# Shaping a Minibinder Against a Copper-Binding Four-Helix Bundle

The surface covered by the binder was a mostly helical face, where a strip of leucine and isoleucine side chains ran toward a tyrosine between charged borders. It belonged to a four-helix bundle copper-binding protein from Verrucomicrobiota.

Target sequence: MWPPKFSDCIEACNTARRRCERLVTTALAQPDVNVVAATIAIARDCSRIATLTTQLLERGSKYAYPLCDLCAHACEELAKACDKHADIEAFSRCGEACRKCAQECGKLAKMKKPAKR

The binder, 71 residues long, met this face with two helices and their connecting loop.

Starting sequence: SEEEEFRRDVREFLELMDRLMRPGGNSRWLRIVLEILDEIEEDNRDDPEFVEELRIRKKRIREVLKERESS

Modelled complex:
Amino acid sequence: MWPPKFSDCIEACNTARRRCERLVTTALAQPDVNVVAATIAIARDCSRIATLTTQLLERGSKYAYPLCDLCAHACEELAKACDKHADIEAFSRCGEACRKCAQECGKLAKMKKPAKR
Amino acid sequence: SEEEEFRRDVREFLELMDRLMRPGGNSRWLRIVLEILDEIEEDNRDDPEFVEELRIRKKRIREVLKERESS
Repeated sequence: MWPPKFSDCIEACNTARRRCERLVTTALAQPDVNVVAATIAIARDCSRIATLTTQLLERGSKYAYPLCDLCAHACEELAKACDKHADIEAFSRCGEACRKCAQECGKLAKMKKPAKR
Repeated sequence: SEEEEFRRDVREFLELMDRLMRPGGNSRWLRIVLEILDEIEEDNRDDPEFVEELRIRKKRIREVLKERESS
């Protein structure tokens, strides 16, 4: 039986991915890109992790659950990075999406415990 | 087919691994990737060519992580 919350996690990951892409575009347009360069790097990695997570969840892959664990950690780290530049709307919105994504991914990572060792 | 989708998932996962092995990549995330590859290898023990491919990739990940611990 499918866990009941795949759609919530997929939606959160897709939102986070879109906000990561908007963040990168906005950050590259800043007058001093060096100030936000570390956040750009994290956002690019998070975007790829979120994309793969949604793909695995949509296909019903059992490997989606450990990937959700990775996604939650990556999103938490990006949200903290976004807080450093919360005066920029795209960063604040990305941080919000990442916190929601980390919450939803964390739920799935914990729900499907290995029954076999 | 399900086998084609599985191998596509593994290929995409290995591409993510390659990105995390670049300088500046997150070592904690790379260790989680290594754990996922361990699980994939265990689940596919009946395919020795695939298992060998995964072992080669895991060896490279471990080498990168060791280099990062030494610096």

All structures and effects on binding were computed from a model's assessment of the interface, not measured. Each step altered the best design so far, called the parent, and was compared with it.

## The hydrophobic strip and its borders

Step 1 combined L16N in helix 1 with E39D in helix 2. Leu16 had rested on target Ile49, and Glu39 on target Tyr63. The variant scored below the parent and was dropped. Asn16 hydrogen-bonded to target Arg48, and Asp39 paired with target Lys113, but these polar links may not have repaid the lost packing.

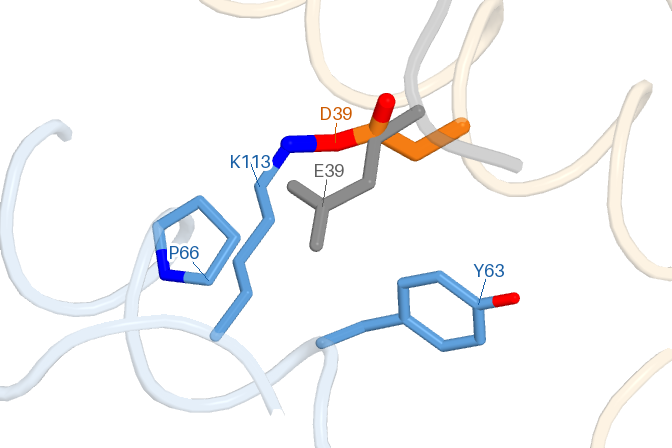
E39D beside target Tyr63, Pro66 and Lys113, with the old side chain gray, the new one orange and target residues blue. Only one of the repeated predictions is pictured each time, with dashes for its possible hydrogen bonds; the text goes by what most predictions agree on, which may be fewer bonds.

Step 2 made I36R and D43G in helix 2, where Ile36 had touched target Pro66 and Asp43 had bonded to target Lys62 and Tyr63. The predicted effect was negative. Arg36 kept the proline contact and reached target Asp69, but Gly43 had no lasting partner and the binder shifted. The lost bonds, or glycine's tendency to loosen helices, could have been responsible.

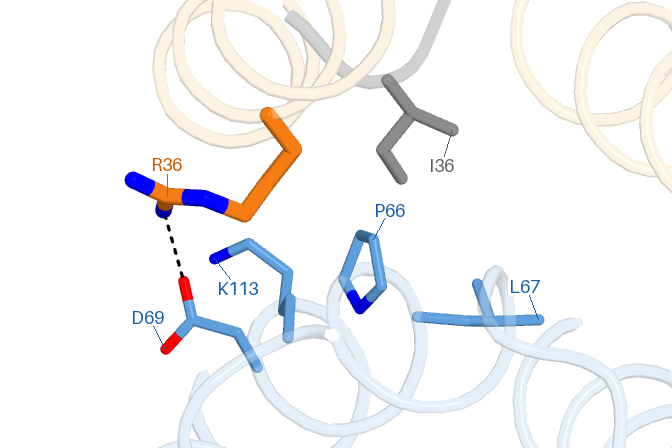
I36R near target Pro66, Leu67 and Asp69.

## Around target Asp45 and Arg48

Step 3 paired E5N with W29Y. Glu5, in helix 1, had lain against target Arg59, while Trp29, in helix 2, had covered target Asp45, Ile49, Leu70, Ala74 and Glu77. The design ranked higher and became the parent. Asn5 stayed on the arginine, and Tyr29 hydrogen-bonded to target Glu77 and the backbone of His73 and Ala74. Binder Arg22 also gained a salt bridge to target Asp45. The new bonds may have helped, although neither substitution was tested alone.

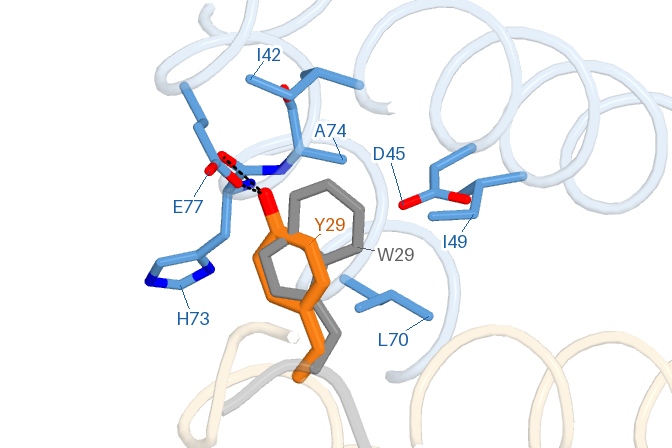
W29Y among target Asp45, Ile49, Leu70, His73, Ala74 and Glu77.

Step 4 introduced R19Y alone, replacing a helix 1 arginine that had formed a salt bridge with target Asp45. Predicted affinity rose, and the substitution was kept. Tyr19 hydrogen-bonded to that aspartate and lay against both it and target Arg48. A neutral ring probably suited this patch of mixed charge by adding packing without setting one positive charge beside another.

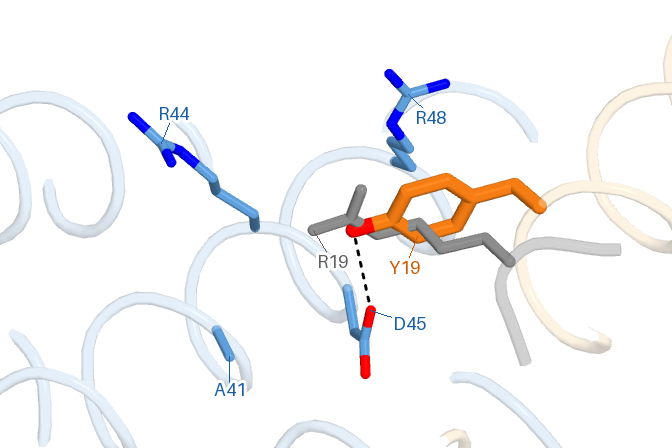
R19Y beside target Arg44, Asp45 and Arg48.

Step 5 made L16H and L20F in helix 1. Leu16 had nestled among target Arg48, Ile49 and Leu52, whereas Leu20 had only grazed target Asp45, Ile49 and Leu70. The variant scored far below the parent. Phe20 settled on target Asp45 and Ile49, but His16 retained only Arg48, and binder Tyr19 lost its hydrogen bond. As in step 1, a polar residue at position 16 seemed a poor match for the strip, though the bulkier Phe20 could also have contributed.

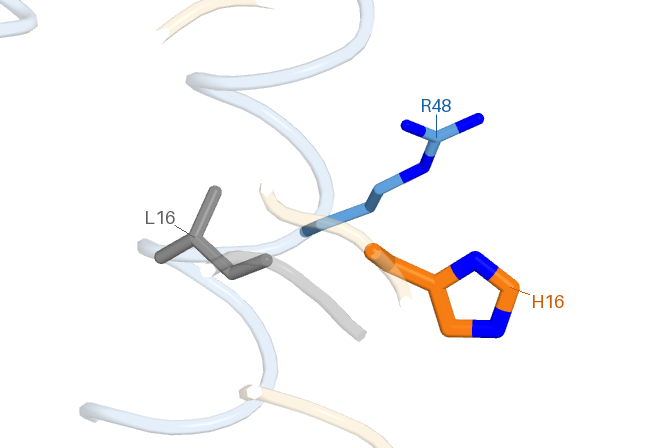
L16H beside target Arg48, with the old binder laid onto the new pose.

## Around target Arg59 and Tyr63

Step 6 joined D9N in helix 1 to D43E. Asp9 had touched target Leu56, paired with Arg59 and hydrogen-bonded to Ser61; Asp43 had paired with target Lys62. The combination was predicted to be harmless, but with no gain the parent stood. Asn9 kept the leucine contact and held the arginine by a hydrogen bond, while Glu43 preserved the salt bridge and bonded to target Tyr63. Similar contacts had apparently replaced the old ones.

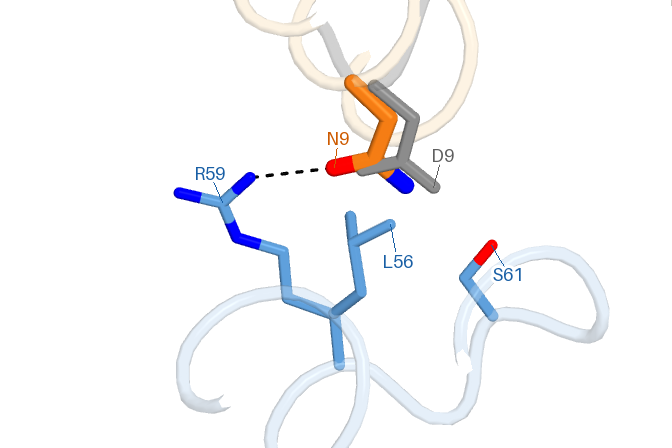
D9N near target Leu56, Arg59 and Ser61.

Step 7 tested E42D and D43W in helix 2. Glu42 had lacked a regular partner, and Asp43 had held target Lys62. The design ranked about level with the parent and was set aside. Asp42 touched target Lys116, and Trp43 spread over target Lys62, Tyr63 and Pro66, perhaps trading a salt bridge for packing of similar worth.

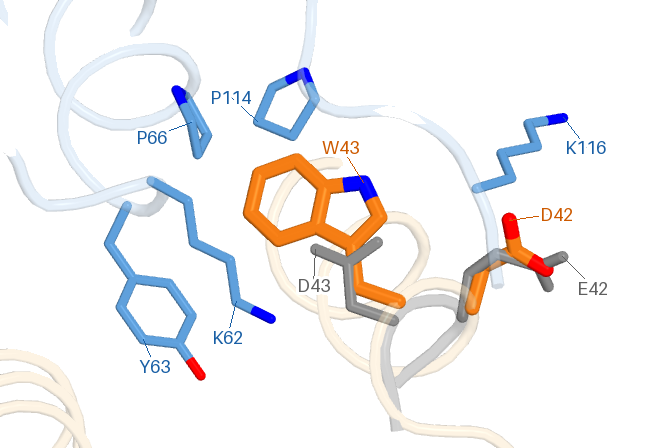
D43W and E42D near target Lys62, Tyr63, Pro66 and Lys116, with the old binder laid onto the new pose.

Step 8 combined R8W with E39F. Arg8, in helix 1, had sat against the like-charged target Arg59, and Glu39 in this parent had merely brushed target Pro66 and Lys112. Predicted affinity hardly moved, and neither substitution was kept. Trp8 lay on the arginine and Phe39 on target Tyr63 and Pro66. Binder Glu12, however, lost its salt bridge to target Arg59, possibly cancelling any benefit.

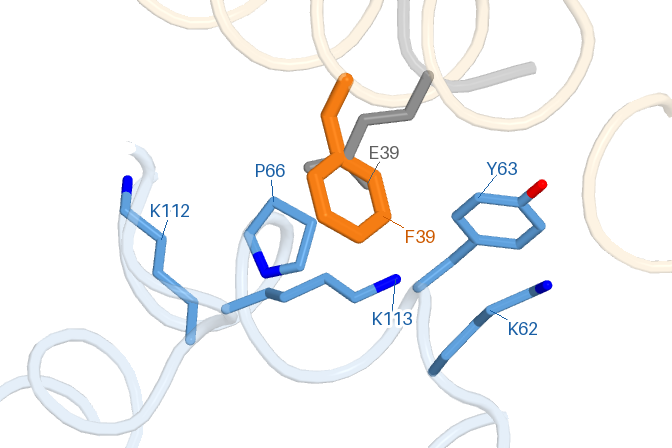
E39F near target Tyr63, Pro66 and Lys112.

## The patch from target Arg44 to His73

Step 9 brought D9N together with Y19W. Asp9 had contacted target Leu56, Arg59 and Ser61, and Tyr19 target Asp45 and Arg48. The pair scored above the parent and was carried forward. Asn9 behaved as in step 6, while Trp19 kept a hydrogen bond to target Asp45 and lay against both Arg44 and Arg48. A broad indole suits arginine's flat, charged group, which made Trp19 a plausible, though unproven, source of the gain.

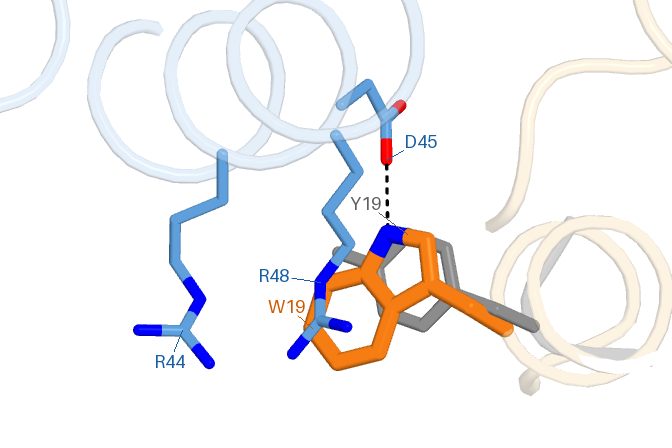
Y19W beside target Arg44, Asp45 and Arg48.

Step 10 made Y29W and I32Y, a turn apart in helix 2. Tyr29 had covered target Asp45, Ile49, Leu70 and Ala74 and bonded to Glu77; Ile32 had touched target Leu70 and His73. The predicted effect was positive, and both entered the parent. Trp29 extended the packing to target His73 and Glu77, while Tyr32 added target Asp69 and a hydrogen bond to His73. Since tryptophan had been removed in one favorable pair and restored in another, its value may have depended on its neighbors.

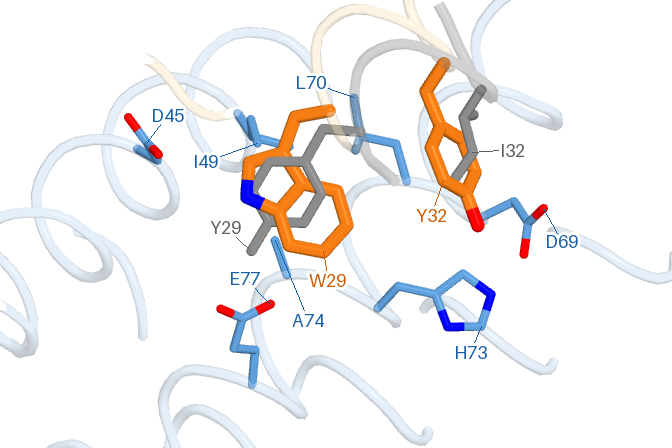
Y29W and I32Y among target Ile49, Asp69, Leu70, His73 and Glu77.

## Target Pro66 and the interface rim

Step 11 paired I36T with E39W. Ile36 had rested on target Pro66, and Glu39 by now touched target Tyr63 and formed a salt bridge with Lys113. Predicted affinity fell sharply. Trp39 contacted all three target residues but could form no ion pair, and the smaller Thr36 scarcely reached the proline. Both losses probably mattered.

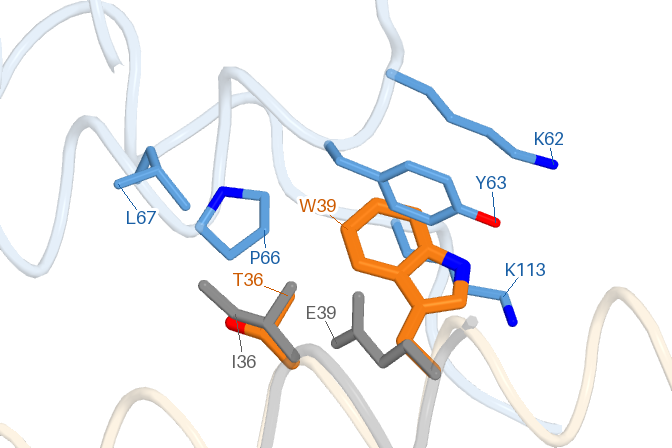
E39W and I36T near target Tyr63, Pro66 and Lys113.

Step 12 made W19Y and the loop substitution N26S. Trp19 had engaged target Arg44, Asp45 and Arg48, while Asn26 had skimmed target Asp45 and Glu77. The variant ranked lower. Tyr19 still met both arginines but lacked the hydrogen bond to the aspartate, which bonded to the Ser26 backbone. This fitted a preference for tryptophan at position 19 without isolating it.

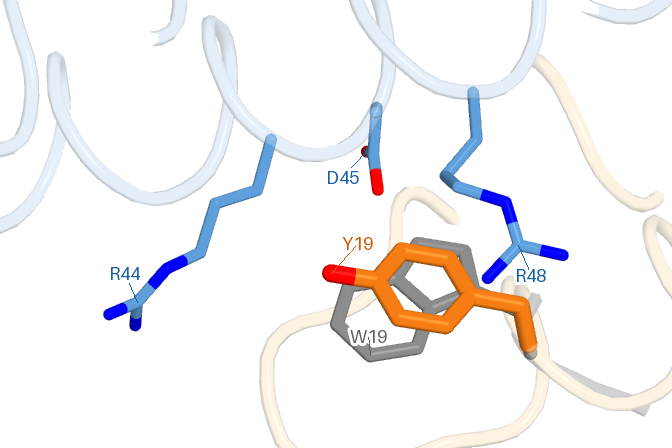
W19Y beside target Arg44, Asp45 and Arg48.

Step 13 combined V10Q in helix 1 with E39W. Val10 had made no consistent contact, whereas Glu39 had held target Tyr63 and Lys113. The pair was predicted to be harmful. Gln10 hydrogen-bonded to that tyrosine, and Trp39 spread across a patch including target Tyr65, Pro66 and Lys113. These additions apparently failed to offset the lost salt bridge and the contacts given up by binder Phe13, Trp19 and Trp29.

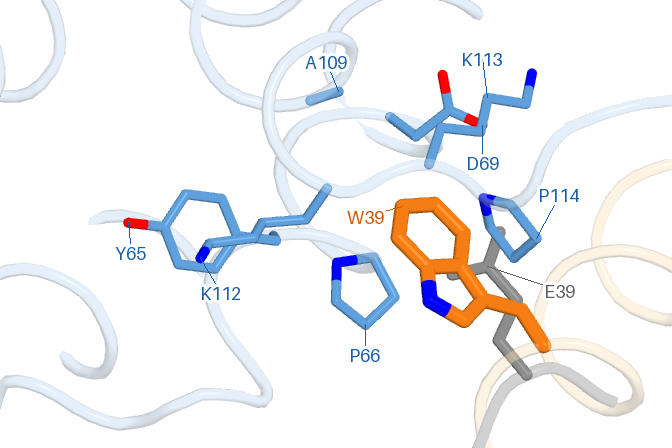
E39W near target Tyr65, Pro66, Asp69 and Lys113, with the old binder laid onto the new pose.

Step 14 joined R22A in the loop to E39W. Arg22 had formed a salt bridge with target Asp45, as Glu39 had with target Lys113. The design ranked far lower than the parent. Ala22 found no stable partner, and Trp39 lay on target Pro66 and Pro114. Removing ion pairs from separate parts of the interface likely compounded the cost.

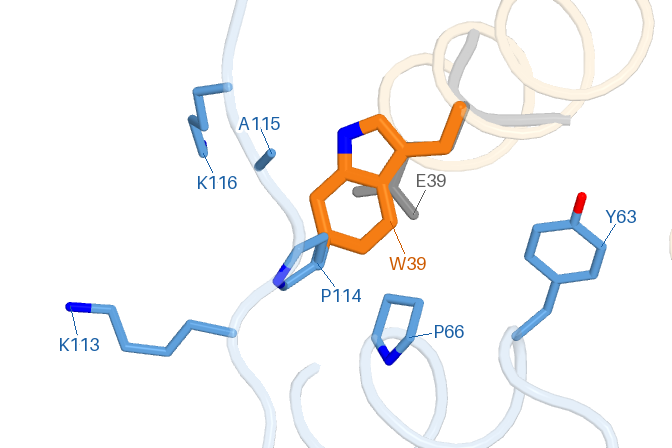
E39W near target Pro66, Lys113 and Pro114.

Step 15 made E39W alone, again replacing the glutamate that had met target Tyr63 and Lys113. It scored below the parent. Trp39 touched target Tyr63 and Lys116, and the missing salt bridge was a likely cause; the tolerated Phe39 of step 8 had replaced a glutamate without that bridge. The steeper falls in steps 11 and 14 suggested that I36T and R22A carried costs of their own.

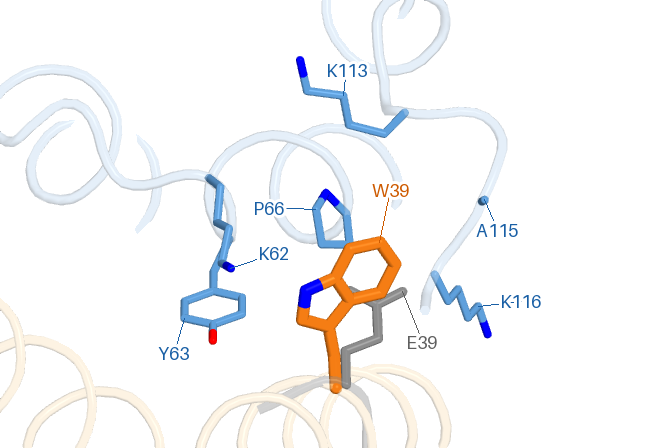
E39W near target Tyr63, Lys113 and Lys116.

Step 16 made N5M and E12D in helix 1, where Asn5 had leaned on target Arg59 and Glu12 had paired with its charge. The predicted effect was about neutral, so the parent remained. Met5 and Asp12 preserved those respective contacts, suggesting some tolerance for side-chain length at this edge.

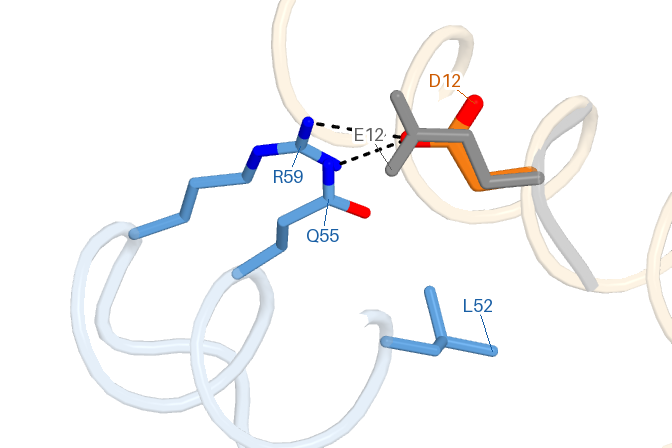
E12D near target Leu52, Gln55 and Arg59.

## The whole interface

The best design came from step 10 and ranked far higher than the start, with a confidently predicted interface. It carried E5N, D9N, R19W and I32Y, position 29 having returned to tryptophan.

Final sequence: SEEENFRRNVREFLELMDWLMRPGGNSRWLRYVLEILDEIEEDNRDDPEFVEELRIRKKRIREVLKERESS

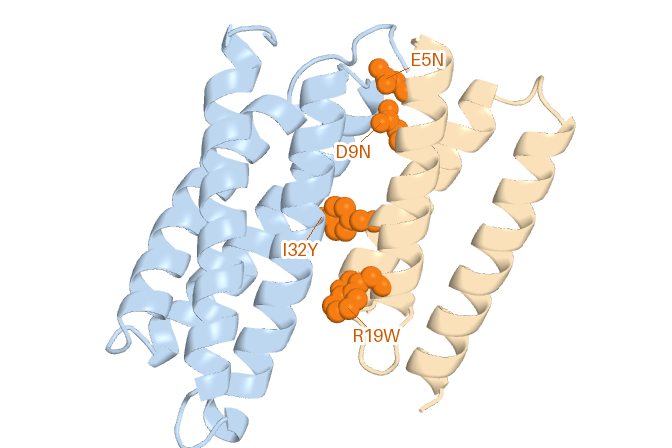
The final complex, with the target pale blue, the binder pale orange and side chains that differ from the start as orange spheres.

The predictions favored a hydrophobic center, with binder Phe13 and Leu16 over target Ile49, Leu52 and Leu56, and binder Ile36 on target Pro66. Binder Phe6 and Ile40 covered target Tyr63, though, like Phe13, they were never varied. Aromatic side chains able to hydrogen-bond were favored at binder position 19, against target Arg44, Asp45 and Arg48, and at positions 29 and 32, around target Leu70 and His73.

At the rim, the predictions favored keeping binder Arg22 opposite target Asp45 and binder Glu39 opposite target Lys113, while positions 5, 8, 9, 12, 42 and 43 tolerated some change. They argued against tryptophan at 39 and, from paired substitutions only, against polar residues at 16 or 36 and glycine at 43. Extra contact at the edge did not raise predicted affinity when it came at the expense of this central packing or these salt bridges.